The target was a GST N-terminal domain-containing protein from Bacillota.

Target sequence: MKELKLYVLQRCPFCIKVVNLIKEKGLDVEILDVNIPENQDALMRIGGKDMVPMLTVDGEPMYESSDIIKWLKENY

Starting nanobody, numbered sequentially along the chain: EVQLVESGGGLVQPGRSLTLSCAASGFITSNSAVGWYRQAPGKQRELVAAIQGSETIYADSVKGRFTISRDNAKNSIYLQMNSLRPEDTALYYCAAWVSRTLKDYWGQGTQVTVSS

Nothing here was measured experimentally; all structures and effects on binding were computational predictions.

The first step changed binder Thr29 to Ser in CDR1 and Trp97 to Asn in CDR3. Thr29 had no lasting target contact, while Trp97 lay against target Arg11, Cys12 and Pro13 and hydrogen-bonded to the Arg11 backbone. Given these substitutions, the binder was predicted to bind better, and it became the working design. Ser29 stayed out of contact, Asn97 touched only Cys12, and binder Asn31 reached target Lys49. The loss of tryptophan's contacts did not obviously explain a gain, and neither substitution could be credited alone.

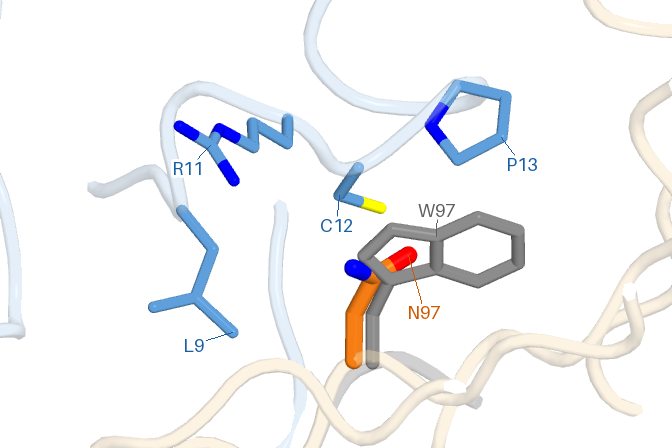
Trp97 to Asn near target Arg11, Cys12 and Pro13, with the old side chain gray, the new one orange and target residues blue. Throughout, dashed lines are the polar contacts of just the one model drawn; the discussion ignores those that don't recur across predictions.

Next came binder Asn31 to Glu in CDR1 and Ala50 to Tyr in CDR2. Asn31 had rested on target Lys49 and Met51, and Ala50 on target Pro13 and Phe14. Following these changes, the modelled complex was much less stable, and both were dropped. Glu31 kept Met51 and hydrogen-bonded to the target's Asp50 backbone. Tyr50 reached no new partners, so its ring may have crowded a space suited to a methyl group.

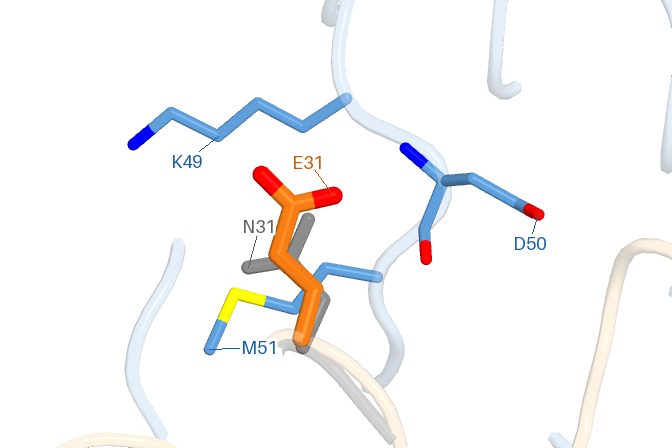
Asn31 to Glu beside target Lys49, Asp50 and Met51.

The third step combined binder Ala50 to Leu, over target Pro13 and Phe14, with Leu102 to Ile in CDR3, where leucine touched target Asn35. Predicted association was strongly disfavored relative to the working design. Leu50 kept alanine's partners, but the binder shifted, Ile102 lost contact, and binder Ser99 lost its hydrogen bond to target Asp50. Bulk at position 50 may have displaced the binder.

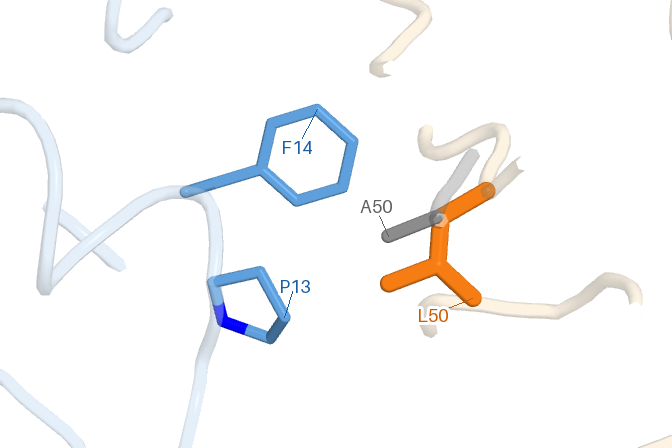
Ala50 to Leu beside target Pro13 and Phe14.

Consider next binder Glu55 to Arg in CDR2 with Asp104 to Tyr in CDR3. Glu55 had touched target Phe14 and hydrogen-bonded to the backbones and side chains of target Ser65 and Ser66; Asp104 lay against target Arg11. The pair greatly hurt predicted binding. Tyr104 still met Arg11, and Arg55 formed a salt bridge with target Glu64, but the serine hydrogen bonds disappeared, probably a costly exchange.

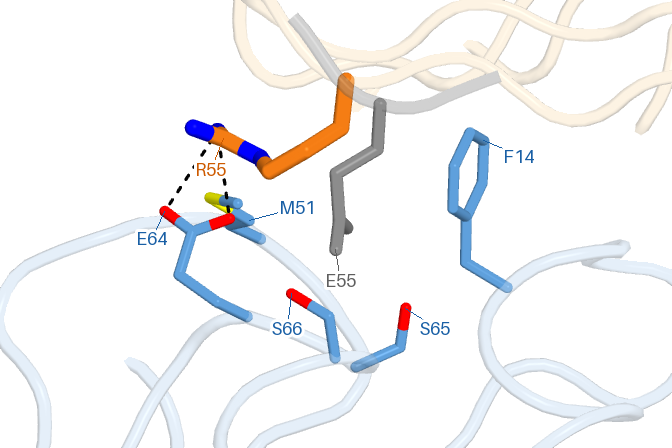
Glu55 to Arg among target Phe14, Glu64, Ser65 and Ser66.

Binder Thr56 to Ala in CDR2 was then paired with Arg100 to Phe in CDR3. Thr56 only grazed target Phe14, whereas Arg100 held target Asp50 through a salt bridge and a backbone hydrogen bond. So modified, the binder was expected to bind worse. Phe100 still lay against Asp50 but made neither polar interaction, suggesting that a neutral ring was a poor replacement for a positive charge beside this carboxylate.

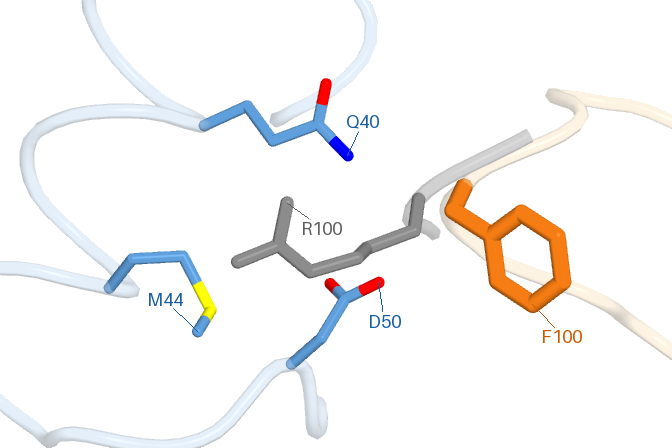
Arg100 to Phe near target Gln40, Met44 and Asp50.

The sixth step changed binder Gly53 to Leu in CDR2 and Ser99 to Thr in CDR3. Gly53 had no regular partner; Ser99 touched target Leu9 and hydrogen-bonded to target Asp50. Afterward the computed complex was more stable, and both substitutions entered the working design. Leu53 reached target Met51 and Glu64. Thr99 kept serine's partners and added target Val34, Val52 and a hydrogen bond to the Asp50 backbone. Threonine offers an extra methyl group while retaining a hydroxyl, so added nonpolar packing at either position could have helped.

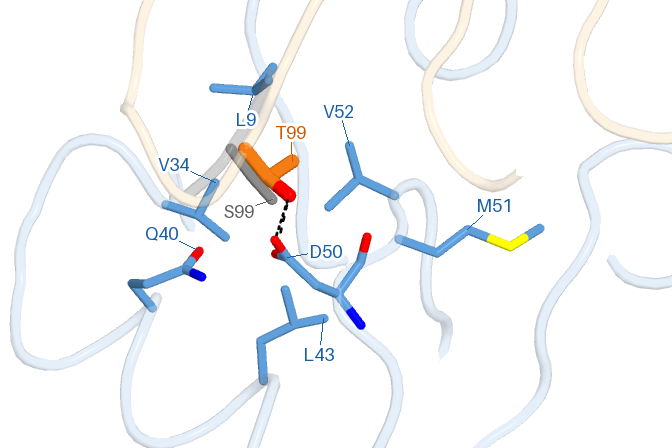
Ser99 to Thr among target Leu9, Val34, Asp50 and Val52.

Binder Leu102 to Asp altered the side chain resting on target Asn35. For this variant, predicted association was disfavored relative to the working design. Asp102 scarcely reached Asn35, and binder Asn97 lost target Cys12. A carboxylate is costly to strip of water, and this one apparently found no compensating partner.

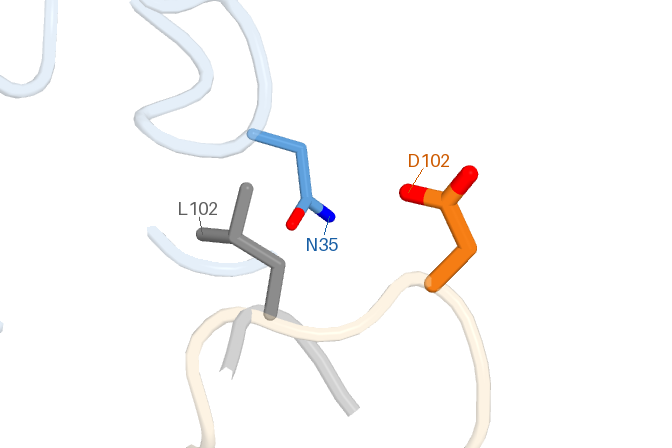
Leu102 to Asp near target Asn35, with the old binder overlaid on the new pose.

Now take binder Thr56 to Tyr, at the fringe of target Phe14. It hurt predicted binding. Despite its size, tyrosine also merely brushed Phe14, and the contacts offered no explanation for the decline.

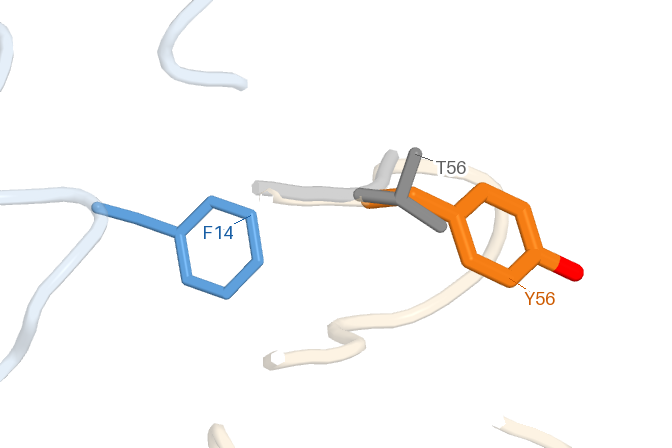
Thr56 to Tyr near target Phe14.

The ninth step changed binder Leu102 to Phe and Asp104 to Asn. Leucine had touched target Asn35, and aspartate at this stage formed a salt bridge with target Arg11. With both changes, the binder was predicted to bind less well. Phe102 spread over target Val34, Asn35 and Gln40, while neutral Asn104 touched Arg11 without the salt bridge. Binder Thr99 also rearranged, leaving target Leu9 and Val52. These losses may have outweighed the ring's wider reach.

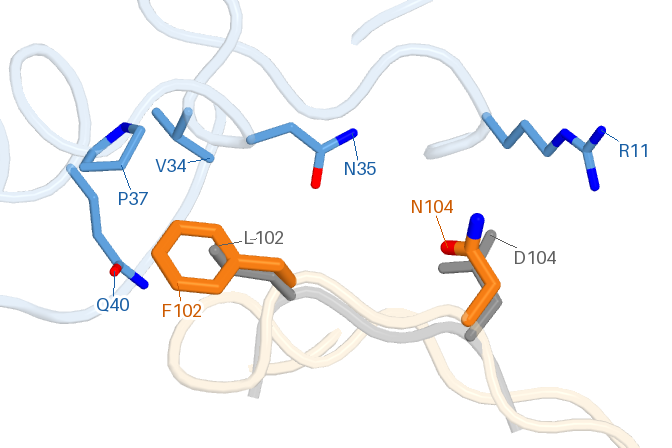
Leu102 to Phe and Asp104 to Asn near target Arg11, Val34, Asn35 and Gln40.

In CDR1, binder Ala33 to Ile enlarged a residue lying against target Phe14. Following this substitution, the modelled complex was far less stable. Ile33 added target Cys12, but binder Asn97 lost that same partner and binder Thr99 lost target Val52. The branched side chain probably intruded on space its neighbors needed.

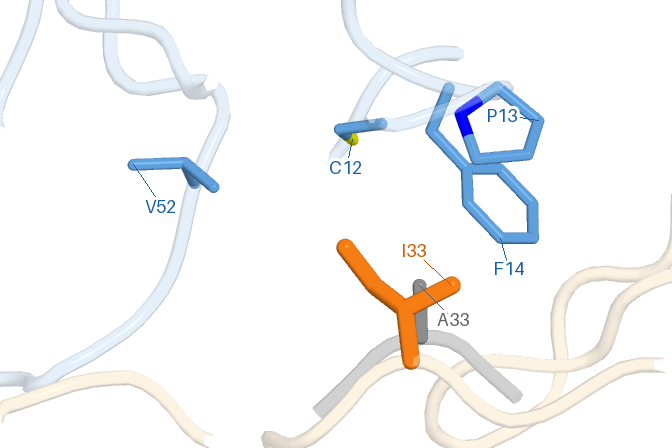
Ala33 to Ile near target Cys12, Pro13, Phe14 and Val52.

Binder Ala50 to Val was tried alone, at the contact with target Pro13 and Phe14. Association was computed to be less favorable than for the working design. Valine kept both partners, and CDR3 even gained some packing. Since valine is also nonpolar, its extra bulk against the target's rings was the likeliest problem.

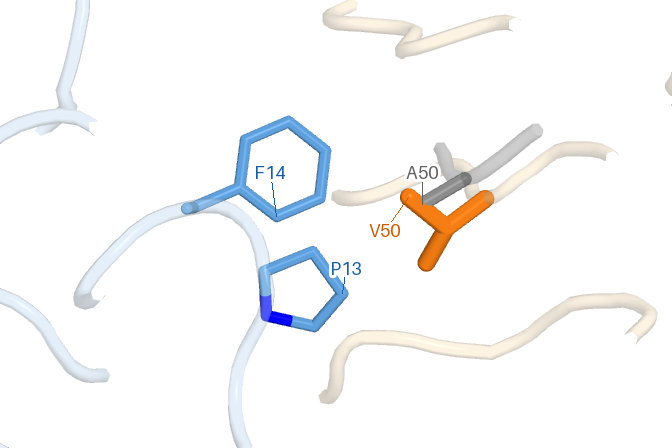
Ala50 to Val beside target Pro13 and Phe14.

Consider binder Glu55 to Arg on its own. Glutamate had hydrogen-bonded to target Ser65 and Ser66 while sitting near the like charge of target Glu64. The substitution severely hurt predicted binding. Arg55 was left with only a salt bridge to Glu64. A carboxylate can accept hydrogen bonds from backbone amides and serine hydroxyls, as arginine's side chain cannot, and this apparently mattered more than the nearby repulsion.

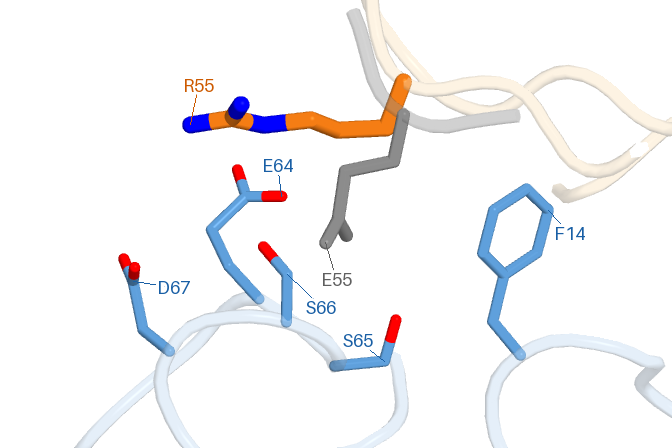
Glu55 to Arg near target Glu64, Ser65, Ser66 and Asp67.

The next step joined binder Ala50 to Trp with Asn97 to Asp. Alanine had touched target Pro13 and Phe14, and asparagine target Cys12. Given this pair, the binder was expected to bind far worse. It could not be placed reliably on the target, so its contacts were unknown. Crowding by tryptophan was plausible, although the new charge could also have contributed.

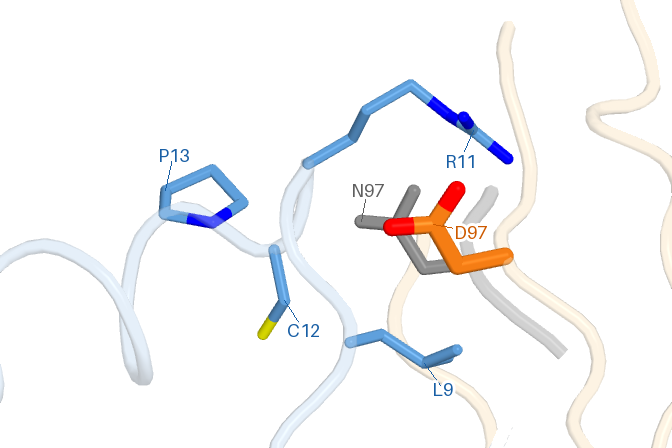
Asn97 to Asp with target Leu9, Arg11, Cys12 and Pro13.

Binder Leu102 to Ala shortened the side chain against target Asn35. The resulting complex was predicted to be more stable, and Ala102 joined the working design. Alanine touched target Val34 as well as Asn35, and binder Asn31 gained a hydrogen bond to target Asp50. Binder Thr99 gave up target Leu9 and its own Asp50 hydrogen bond, but its backbone bonded to target Gln40. A small, uncharged residue may have let CDR3 settle more comfortably.

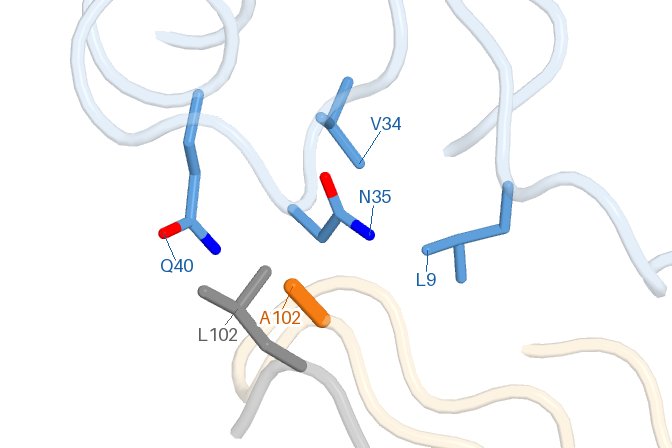
Leu102 to Ala near target Leu9, Val34, Asn35 and Gln40.

In CDR2, binder Ile57 to Tyr replaced a residue spanning target Pro13, Phe14 and Lys17. For the binder carrying it, modelled association was disfavored relative to the working design. Tyr57 retained only Phe14, suggesting that a flat ring followed this helical surface less well than isoleucine did.

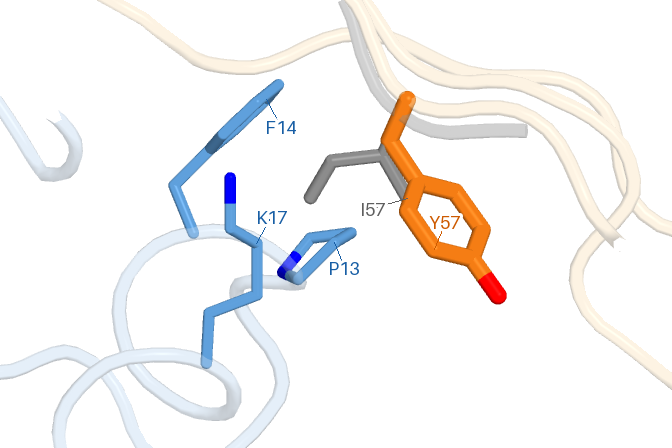
Ile57 to Tyr beside target Pro13, Phe14 and Lys17.

Now take binder Ile57 to Val with Thr99 to Phe. Isoleucine had covered target Pro13, Phe14 and Lys17, while threonine lay against target Asp50, Met51 and Val52. The combination greatly hurt predicted binding. The shorter Val57 missed Lys17, and Phe99 moved onto target Leu9 and the stretch from Arg11 to Phe14. The binder shifted, separating its Ala33 from Phe14 and its Ala50 from Pro13. Perhaps the ring could not fit threonine's site, though its effect was not isolated.

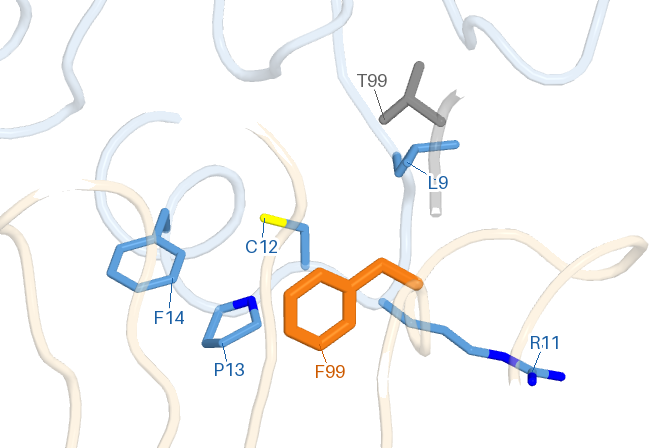
Thr99 to Phe near target Leu9 and Arg11 through Phe14, with the old binder overlaid on the new pose.

Binder Gln52 to Tyr in CDR2 came with Asn97 to Tyr. Glutamine had touched target Phe14 and Met51 and hydrogen-bonded to the target's Val52 backbone; asparagine touched target Cys12. With these tyrosines, the binder was predicted to bind much worse. Tyr52 kept the hydrogen bond but lost Met51. Tyr97 covered target Arg11, Cys12 and Pro13, much as tryptophan once had, and binder Asp104 lost Arg11. Either ring may have been too bulky.

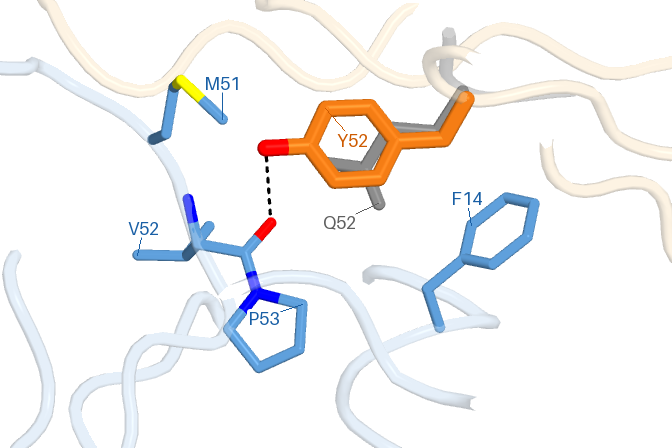
Gln52 to Tyr among target Phe14, Met51, Val52 and Pro53.

Then came binder Ala50 to Ser with Glu55 to Ile. Alanine had rested on target Pro13 and Phe14, and glutamate had hydrogen-bonded to target Ser65 and Ser66. Following these substitutions, the computed complex was far less stable. Ser50 made no lasting contact, and Ile55 touched only Phe14. Losing the serine hydrogen bonds probably mattered, as with arginine, and a hydroxyl may also have suited the target's nonpolar rings poorly.

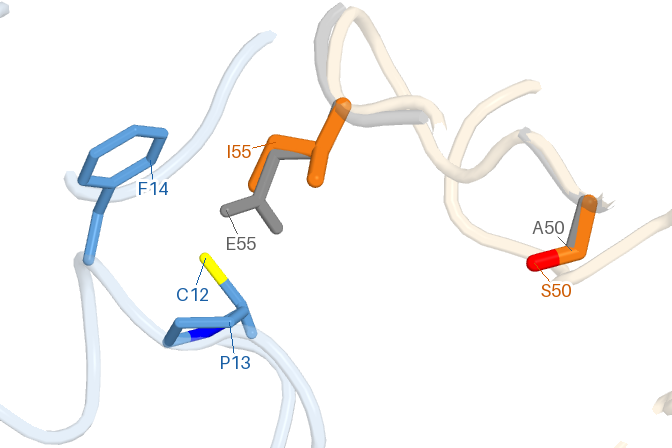
Glu55 to Ile and Ala50 to Ser with target Cys12, Pro13 and Phe14, the old binder overlaid on the new pose.

Another step paired binder Gln52 to Ile with Asp104 to Tyr, replacing the partners of the target's Val52 backbone and Arg11, respectively. Predicted association was strongly disfavored relative to the working design. No dependable binding arrangement emerged. Isoleucine's side chain cannot supply glutamine's hydrogen bond, but there were no contacts to confirm that explanation.

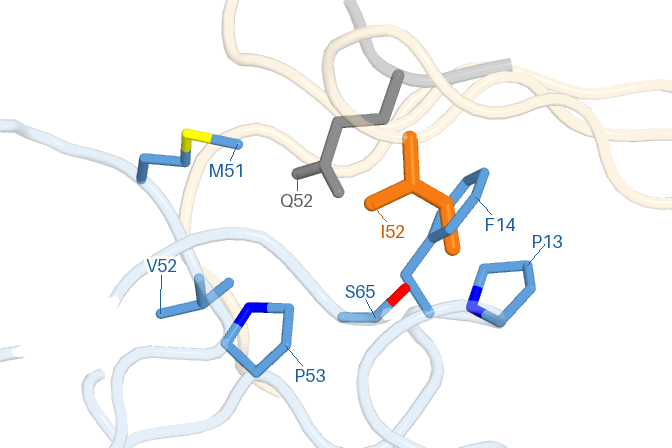
Gln52 to Ile near target Phe14, Met51 and Val52, with the variant overlaid on the earlier design's pose.

The best design overall carried Thr29 to Ser, Gly53 to Leu, Trp97 to Asn, Ser99 to Thr and Leu102 to Ala. It was predicted to bind far better than the starting nanobody, through a confidently modelled interface.

Final sequence: EVQLVESGGGLVQPGRSLTLSCAASGFISSNSAVGWYRQAPGKQRELVAAIQLSETIYADSVKGRFTISRDNAKNSIYLQMNSLRPEDTALYYCAANVTRTAKDYWGQGTQVTVSS

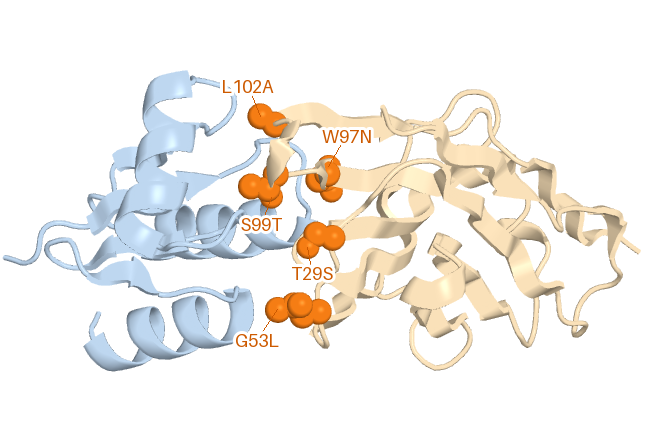
The whole final complex, with the target pale blue, the binder pale orange and side chains that differ from the start as orange spheres.

For this target, the predictions favored a close nonpolar fit around its Pro13 and Phe14, supplied by small alanines at binder positions 33 and 50 and by Ile57, alongside the unvaried framework Leu47. They also favored binder Glu55 accepting hydrogen bonds from target Ser65 and Ser66, and a small, uncharged residue at binder position 102 against target Val34 and Asn35.

Less certainly, because the substitutions came in pairs, they favored binder Gln52 bonding to the target's Val52 backbone, Leu53 against target Met51, and compact polar residues at binder positions 97 and 99. The same caution applied to keeping binder Arg100 by target Asp50 and binder Asp104 by target Arg11. They argued against extra bulk at binder positions 33 and 50, losing the carboxylate at 55, tyrosine at 56 or 57, and a negative charge at 102.